The target is RNA polymerase subunit sigma-70.

Target sequence: MSKPRYKWWGYVKNIIRAYPELKSQAEELRRTSLTAVYGGAAVKRGDIADKVFQAAARELPRQEQREYEAVTEAIAATERYSNGVDRLKIIRLVYWNGGYTLEGAALSIPCGVASAWRWHGEFIKLVAGQLGFMD

Starting nanobody, numbered sequentially along the chain: QVQLVESGGGLVQAGGSLRLSCAASGSVSRIYKMGWYRQAPGKQRELVAAINSRGSIKYADSVKGRFTISRDNAKNTVYLQMNSLKPGDTAVYYCNLLQRAGYNYYDYWGQGTQVTVSS

All structures and binding effects here are computed rather than measured.

## Candidate 1: Lys33

The first change is lysine 33 to arginine in the binder's CDR1 loop, where the lysine rests against the target's Glu21. Predicted binding is weaker, so the starting nanobody remains the working design. Arginine keeps that contact but sits near the target's Arg17, and contacts with target Tyr11 and Asn14 disappear. Repulsion between the positive charges may hurt in this setting.

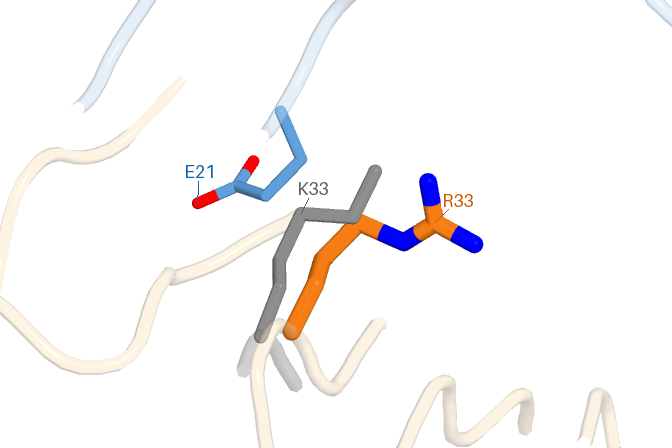
Lysine 33 (gray) to arginine (orange), with target Glu21 in blue. Each close-up shows one of several predicted models, with close polar atoms joined by dashes; a bond that most other predictions lack is treated as absent in the text.

## Candidate 2: Arg100

In CDR3, arginine 100 to histidine replaces a residue that forms salt bridges with target Glu64 and Glu67. This is a far poorer predicted binder, with no reliable placement on the target. Shorter and mostly uncharged, histidine probably cannot hold the acidic pair.

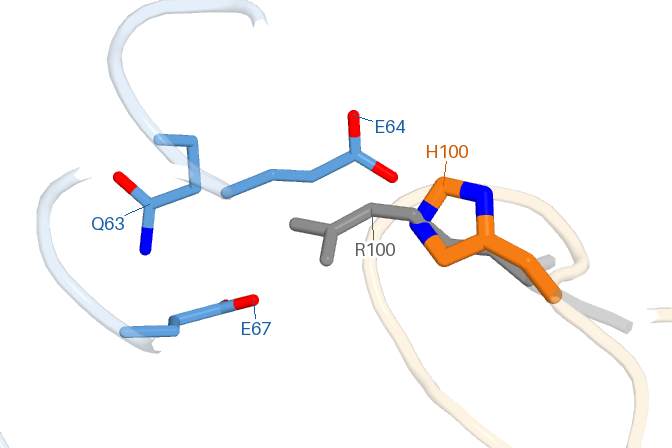
Arginine 100 to histidine, with target Gln63, Glu64 and Glu67.

## Candidate 3: Ser53

Serine 53 to proline alters a CDR2 residue that hydrogen-bonds to target Gln25. The change is predicted to be deleterious, and the binding geometry becomes uncertain. Proline has neither a hydroxyl nor a backbone NH, so it may forfeit the bond or strain the loop.

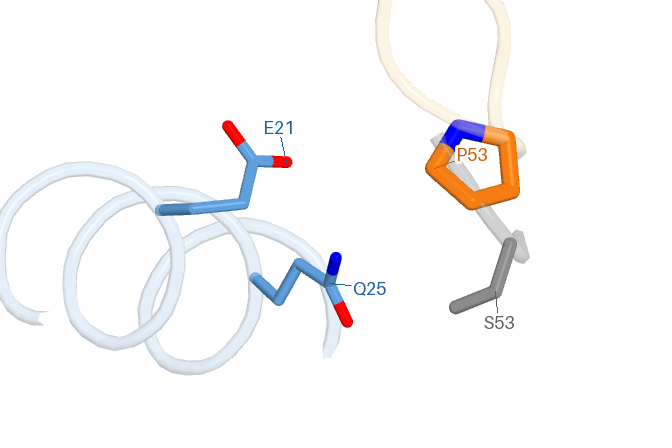
Serine 53 to proline, with target Glu21 and Gln25.

## Candidate 4: Tyr103

Tyrosine 103 to lysine removes a CDR3 ring that lies against target Tyr11. The candidate is predicted to bind more tightly and becomes the working design. Lysine only grazes target Tyr11 and Glu67, so the gain may come from positive charge near an acidic patch.

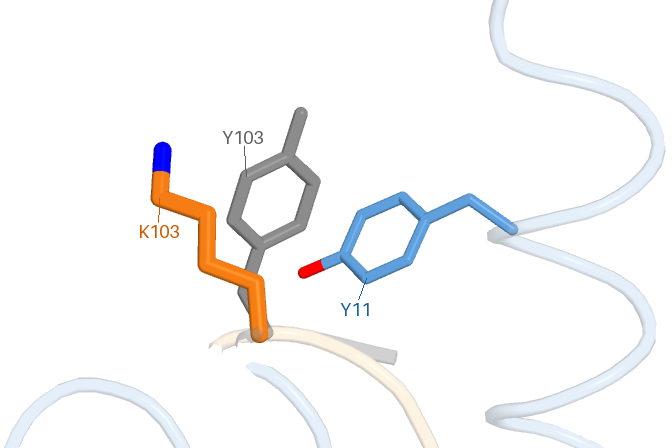
Tyrosine 103 to lysine, with target Tyr11.

## Candidate 5: Arg54

Next is arginine 54 to asparagine in CDR2. The arginine lies along target Gln25, Glu28 and Leu29, forming a salt bridge with Glu28. The result is expected to be a weaker binder and is dropped. Asparagine hydrogen-bonds to target Ser24 as the nanobody shifts, trading several contacts for others. Arginine's reach and charge likely hold the original position.

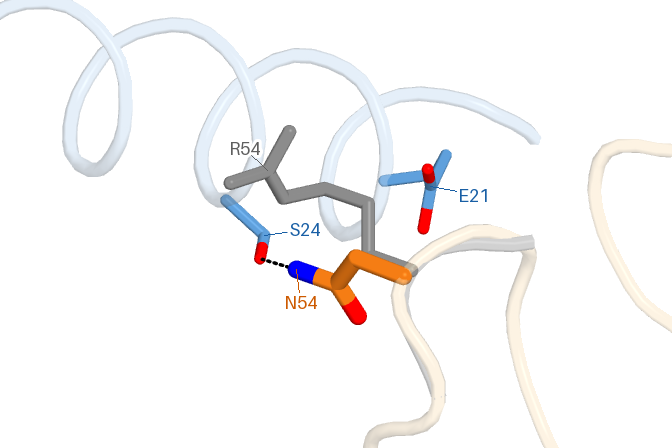
Arginine 54 to asparagine, with target Glu21 and Ser24 and the old binder overlaid on the new pose.

## Candidate 6: Val28

Valine 28 to isoleucine enlarges a CDR1 residue with no lasting target contact. The change is predicted to be neutral and is not kept. Isoleucine finds no partner either, and the loss of binder Asn104's hydrogen bond to target Asn14 has no evident cost.

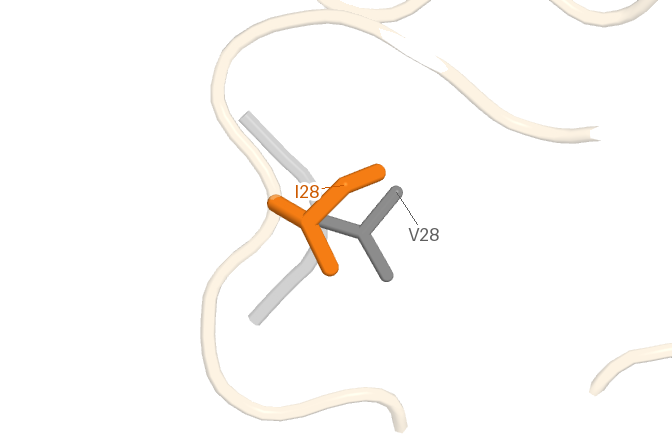
Valine 28 to isoleucine, with no target residue close enough to show.

## Candidate 7: Asp107

Aspartate 107 to glutamate lengthens a CDR3 side chain that just brushes target Arg17. Predicted binding is stronger, and the change carries forward. Glutamate settles against Arg17, probably thanks to its extra methylene, though that need not make the contact essential.

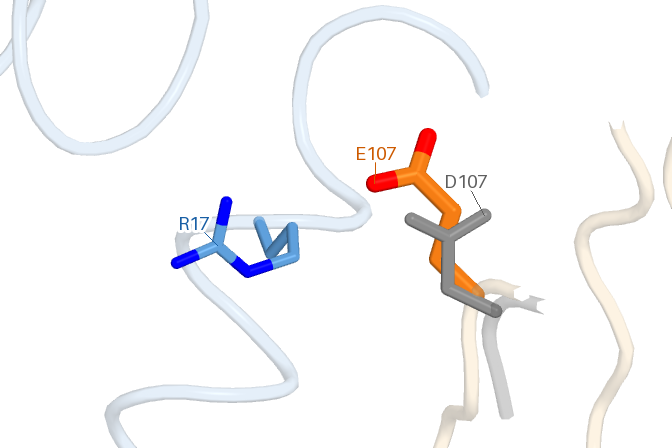
Aspartate 107 to glutamate, with target Arg17.

## Candidate 8: Tyr32, Lys33 and Lys103

This candidate combines tyrosine 32 to leucine, lysine 33 to arginine and lysine 103 to arginine. In CDR1, Tyr32 lies against target Glu21, Leu22 and Gln25, hydrogen-bonding to Glu64 and, through the backbone, to Gln25. Lys33 meets target Glu21, while Lys103 skims target Tyr11 and Glu67.

The combination is a better predicted binder and becomes the working design. Leu32 retains only the backbone bond, and both arginines keep their predecessors' contacts. These contacts do not explain the gain, and no single change can claim it. Arg33, unfavorable alone earlier, is at least tolerated here.

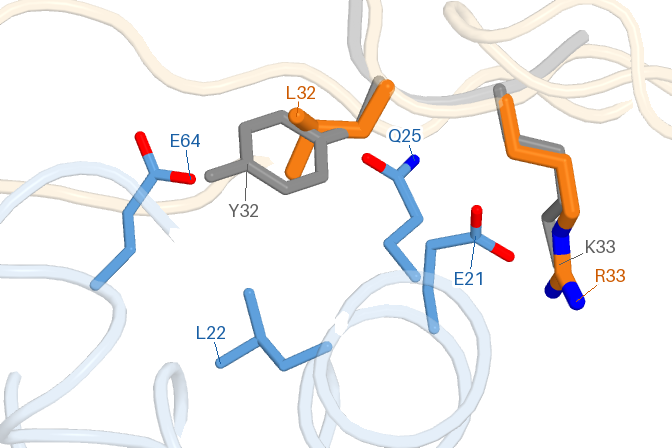
Tyrosine 32 to leucine and lysine 33 to arginine, with target Glu21, Leu22, Gln25 and Glu64.

## Candidate 9: Arg54

Arginine 54 to lysine preserves the charge that pairs with target Glu28, beside Gln25 and Leu29. The candidate is predicted to bind more weakly, so arginine stays. Lysine hardly reaches Gln25 and Glu28, and the salt bridge is gone. Together with the asparagine result, this suggests the site prefers arginine's long side chain and broad guanidinium group.

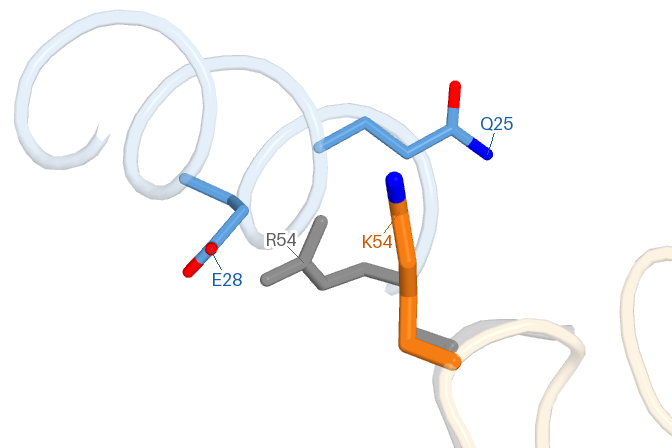
Arginine 54 to lysine, with target Gln25 and Glu28 and the old binder overlaid on the new pose.

## Candidate 10: Ser56

In CDR2, serine 56 to asparagine replaces a hydrogen-bond partner of target Glu28. This is predicted to be deleterious and is set aside. Asparagine bonds to target Ser24 instead, and contacts rearrange elsewhere, with binder Leu32 and Asn52 losing interactions with target Gln25. That rearrangement may matter more than the asparagine itself.

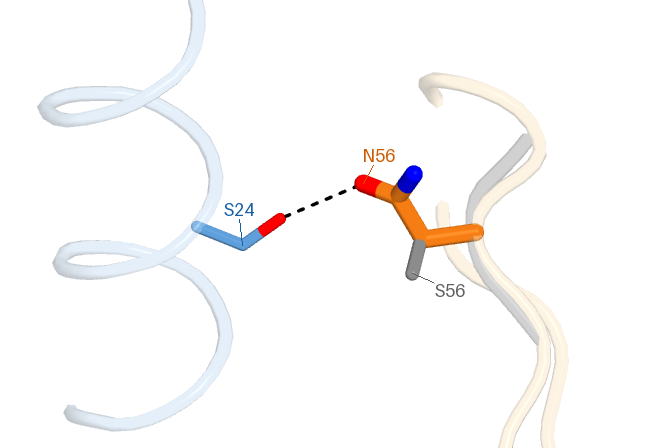
Serine 56 to asparagine, with target Ser24 and the old binder overlaid on the new pose.

## Candidate 11: Val28

Valine 28 to isoleucine returns in the updated working design, where the valine still has no stable target contact. Predicted binding is essentially unchanged, and valine stays. Isoleucine again remains off the interface, while binder Asn104 stops resting against target Asn14.

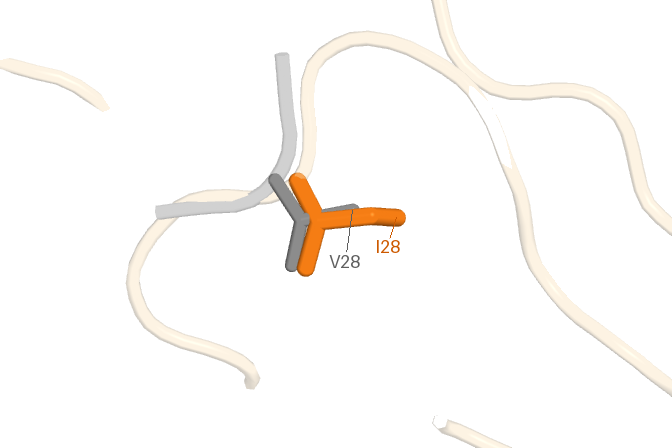
Valine 28 to isoleucine, with no target residue in drawing range.

## Candidate 12: Arg30, Leu32 and Tyr105

Arginine 30 to glutamine and leucine 32 to alanine in CDR1 accompany tyrosine 105 to asparagine in CDR3. Arg30 forms a salt bridge with target Glu64, and Leu32 a backbone hydrogen bond with target Gln25. Tyr105 nestles among target Asn14, Ile15, Ala18, Leu22 and Glu67, hydrogen-bonding to the last.

Predicted binding is much weaker, and the changes are discarded. No dependable pose emerges. Losing both a salt bridge and a ring that covers a largely hydrophobic patch is a plausible cause, but the effects cannot be separated.

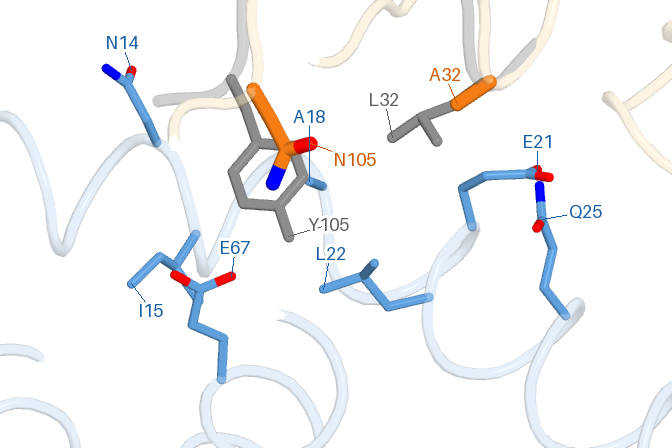
Tyrosine 105 to asparagine and leucine 32 to alanine, overlaid on the earlier pose, with target residues including Ile15, Ala18, Leu22 and Gln25.

## Candidate 13: Ile57

Isoleucine 57 to threonine puts a polar group at a CDR2 position with no persistent target contact. It is predicted to be neutral and is not adopted. Threonine does not engage the target either, which probably explains the indifference.

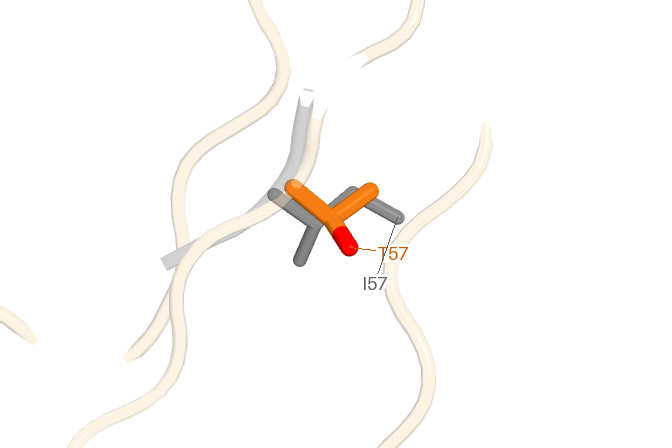
Isoleucine 57 to threonine, with no target residue near enough to draw.

## Candidate 14: Arg30, Leu32 and Leu98

Here arginine 30 to proline joins leucine 32 to methionine and leucine 98 to phenylalanine. Arg30 pairs with target Glu64, Leu32 bonds to target Gln25, and Leu98 in CDR3 sits against target Ala18 and Glu21.

This is expected to be a far weaker binder, so the working design stands. Met32 keeps the backbone bond, but Pro30 loses the salt bridge and Phe98 retains only Ala18. Binder Asn52 and Ser53 also lose hydrogen bonds. The missing charge, a stiffer loop or the bulkier ring could each contribute.

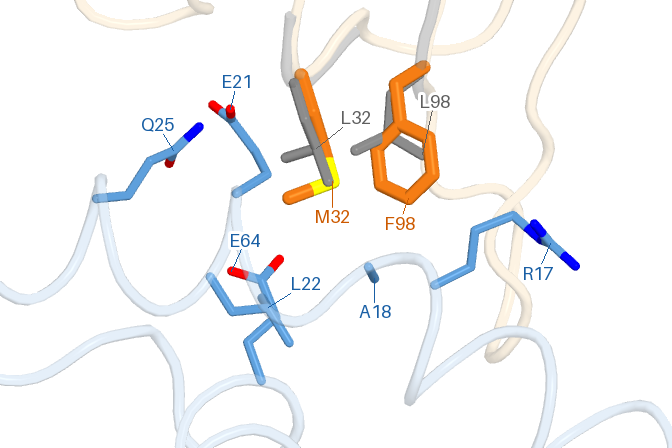
Leucine 32 to methionine and leucine 98 to phenylalanine, with target residues including Ala18, Glu21 and Gln25.

## Candidate 15: Arg33, Arg100 and Asn104

The changes are arginine 33 to lysine, arginine 100 to serine and asparagine 104 to aspartate. Arg33 touches target Glu21, Arg100 bridges target Glu64 and Glu67, and Asn104 in CDR3 hydrogen-bonds to target Asn14.

The set is predicted to be strongly deleterious and is dropped. The nanobody cannot be placed with confidence. Losing Arg100 is the natural suspect given the histidine result, although adding negative charge near an acidic surface could hurt too.

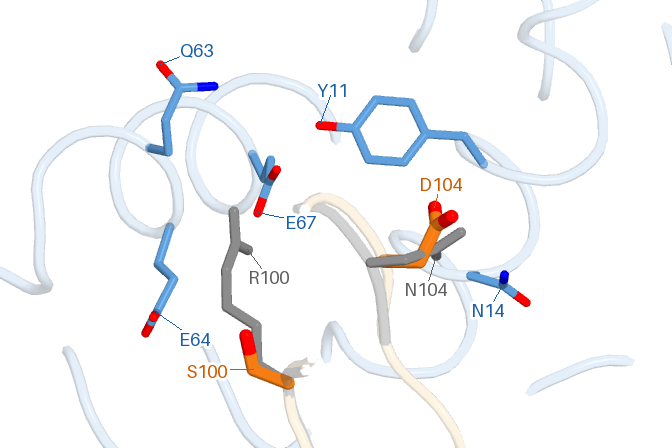
Arginine 100 to serine and asparagine 104 to aspartate, overlaid on the earlier pose, with target residues including Asn14, Glu64 and Glu67.

## Candidate 16: Ser56, Gly102 and Glu107

Serine 56 to asparagine now comes with glycine 102 to serine and glutamate 107 to serine, both in CDR3. Ser56 hydrogen-bonds to target Glu28, Gly102 has no regular partner, and Glu107 by now only brushes target Arg17.

The candidate is predicted to bind more tightly and becomes the working design. Asn56 rests against Glu28, neither new serine holds a target contact, and binder Tyr105 gains a backbone hydrogen bond to target Asn14. Since Asn56 alone is unfavorable, the CDR3 changes seem to matter, perhaps by adjusting the loop's shape.

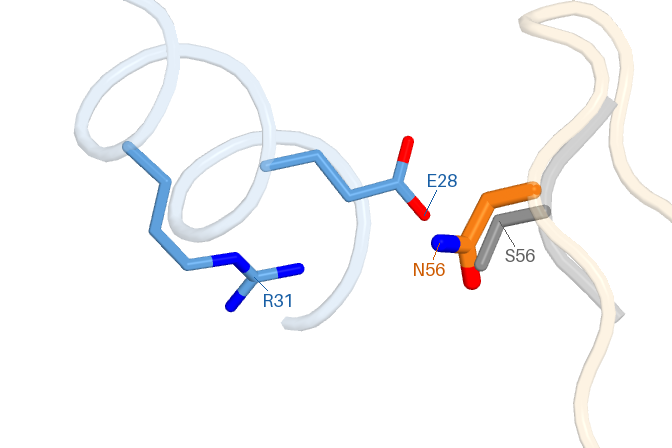
Serine 56 to asparagine, with target Glu28 and Arg31.

## Candidate 17: Arg30, Asn52 and Asn56

Arginine 30 to leucine is combined with asparagine 52 to threonine and asparagine 56 to glutamine. Arg30 pairs with target Glu64. In CDR2, Asn52 hydrogen-bonds to target Glu21 and Glu28 and lies against Gln25, while Asn56 touches Glu28.

The result is a much poorer predicted binder and is not kept. Its pose is too uncertain to interpret, but removing the salt bridge while disturbing CDR2's hydrogen bonds may loosen two anchors at once.

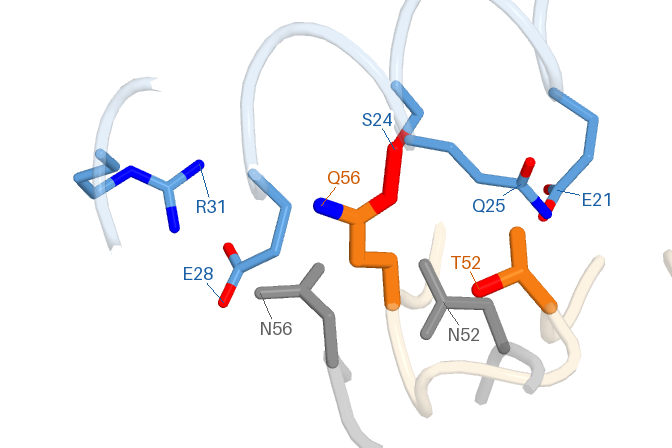
Asparagine 52 to threonine and asparagine 56 to glutamine, with target residues including Glu21, Gln25 and Glu28.

## What the target wants

The best design is candidate 16, a far better predicted binder than the starting nanobody, with a confidently modelled interface. It carries Leu32, Arg33, Asn56, Ser102, Arg103 and Ser107.

Final sequence: QVQLVESGGGLVQAGGSLRLSCAASGSVSRILRMGWYRQAPGKQRELVAAINSRGNIKYADSVKGRFTISRDNAKNTVYLQMNSLKPGDTAVYYCNLLQRASRNYYSYWGQGTQVTVSS

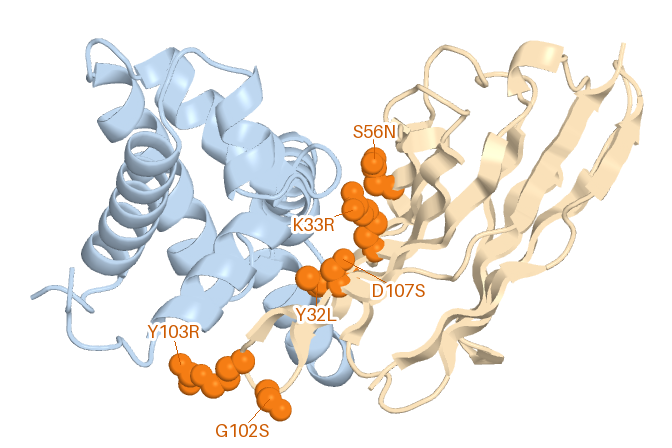
The final complex, with the target pale blue, the binder pale orange and side chains that differ from the start as orange spheres.

The predictions favor arginines facing the glutamates of this helical surface. Binder Arg100 pairs with target Glu64 and Glu67, Arg54 with target Glu28, Arg30 with target Glu64, and Arg33 with target Glu21. The evidence is cleanest for Arg100 and Arg54, where single replacements weaken predicted binding. Arg30 is only ever replaced alongside other residues, and Arg33 depends on context.

Around those charges, the favored binder keeps aromatic Tyr105 over target Ile15, Ala18 and Leu22, aliphatic Leu98 against target Ala18, and small polar Asn52 and Ser53 bonding to target Glu21, Gln25 and Glu28. Binder position 103 suits a positive side chain, positions 32, 56 and 107 can vary in the right combination, and the changes at 28 and 57 make little difference.

The predictions argue against shortening or neutralizing the anchoring arginines, even to lysine at position 54, against proline at 53, and against stripping several anchoring contacts at once.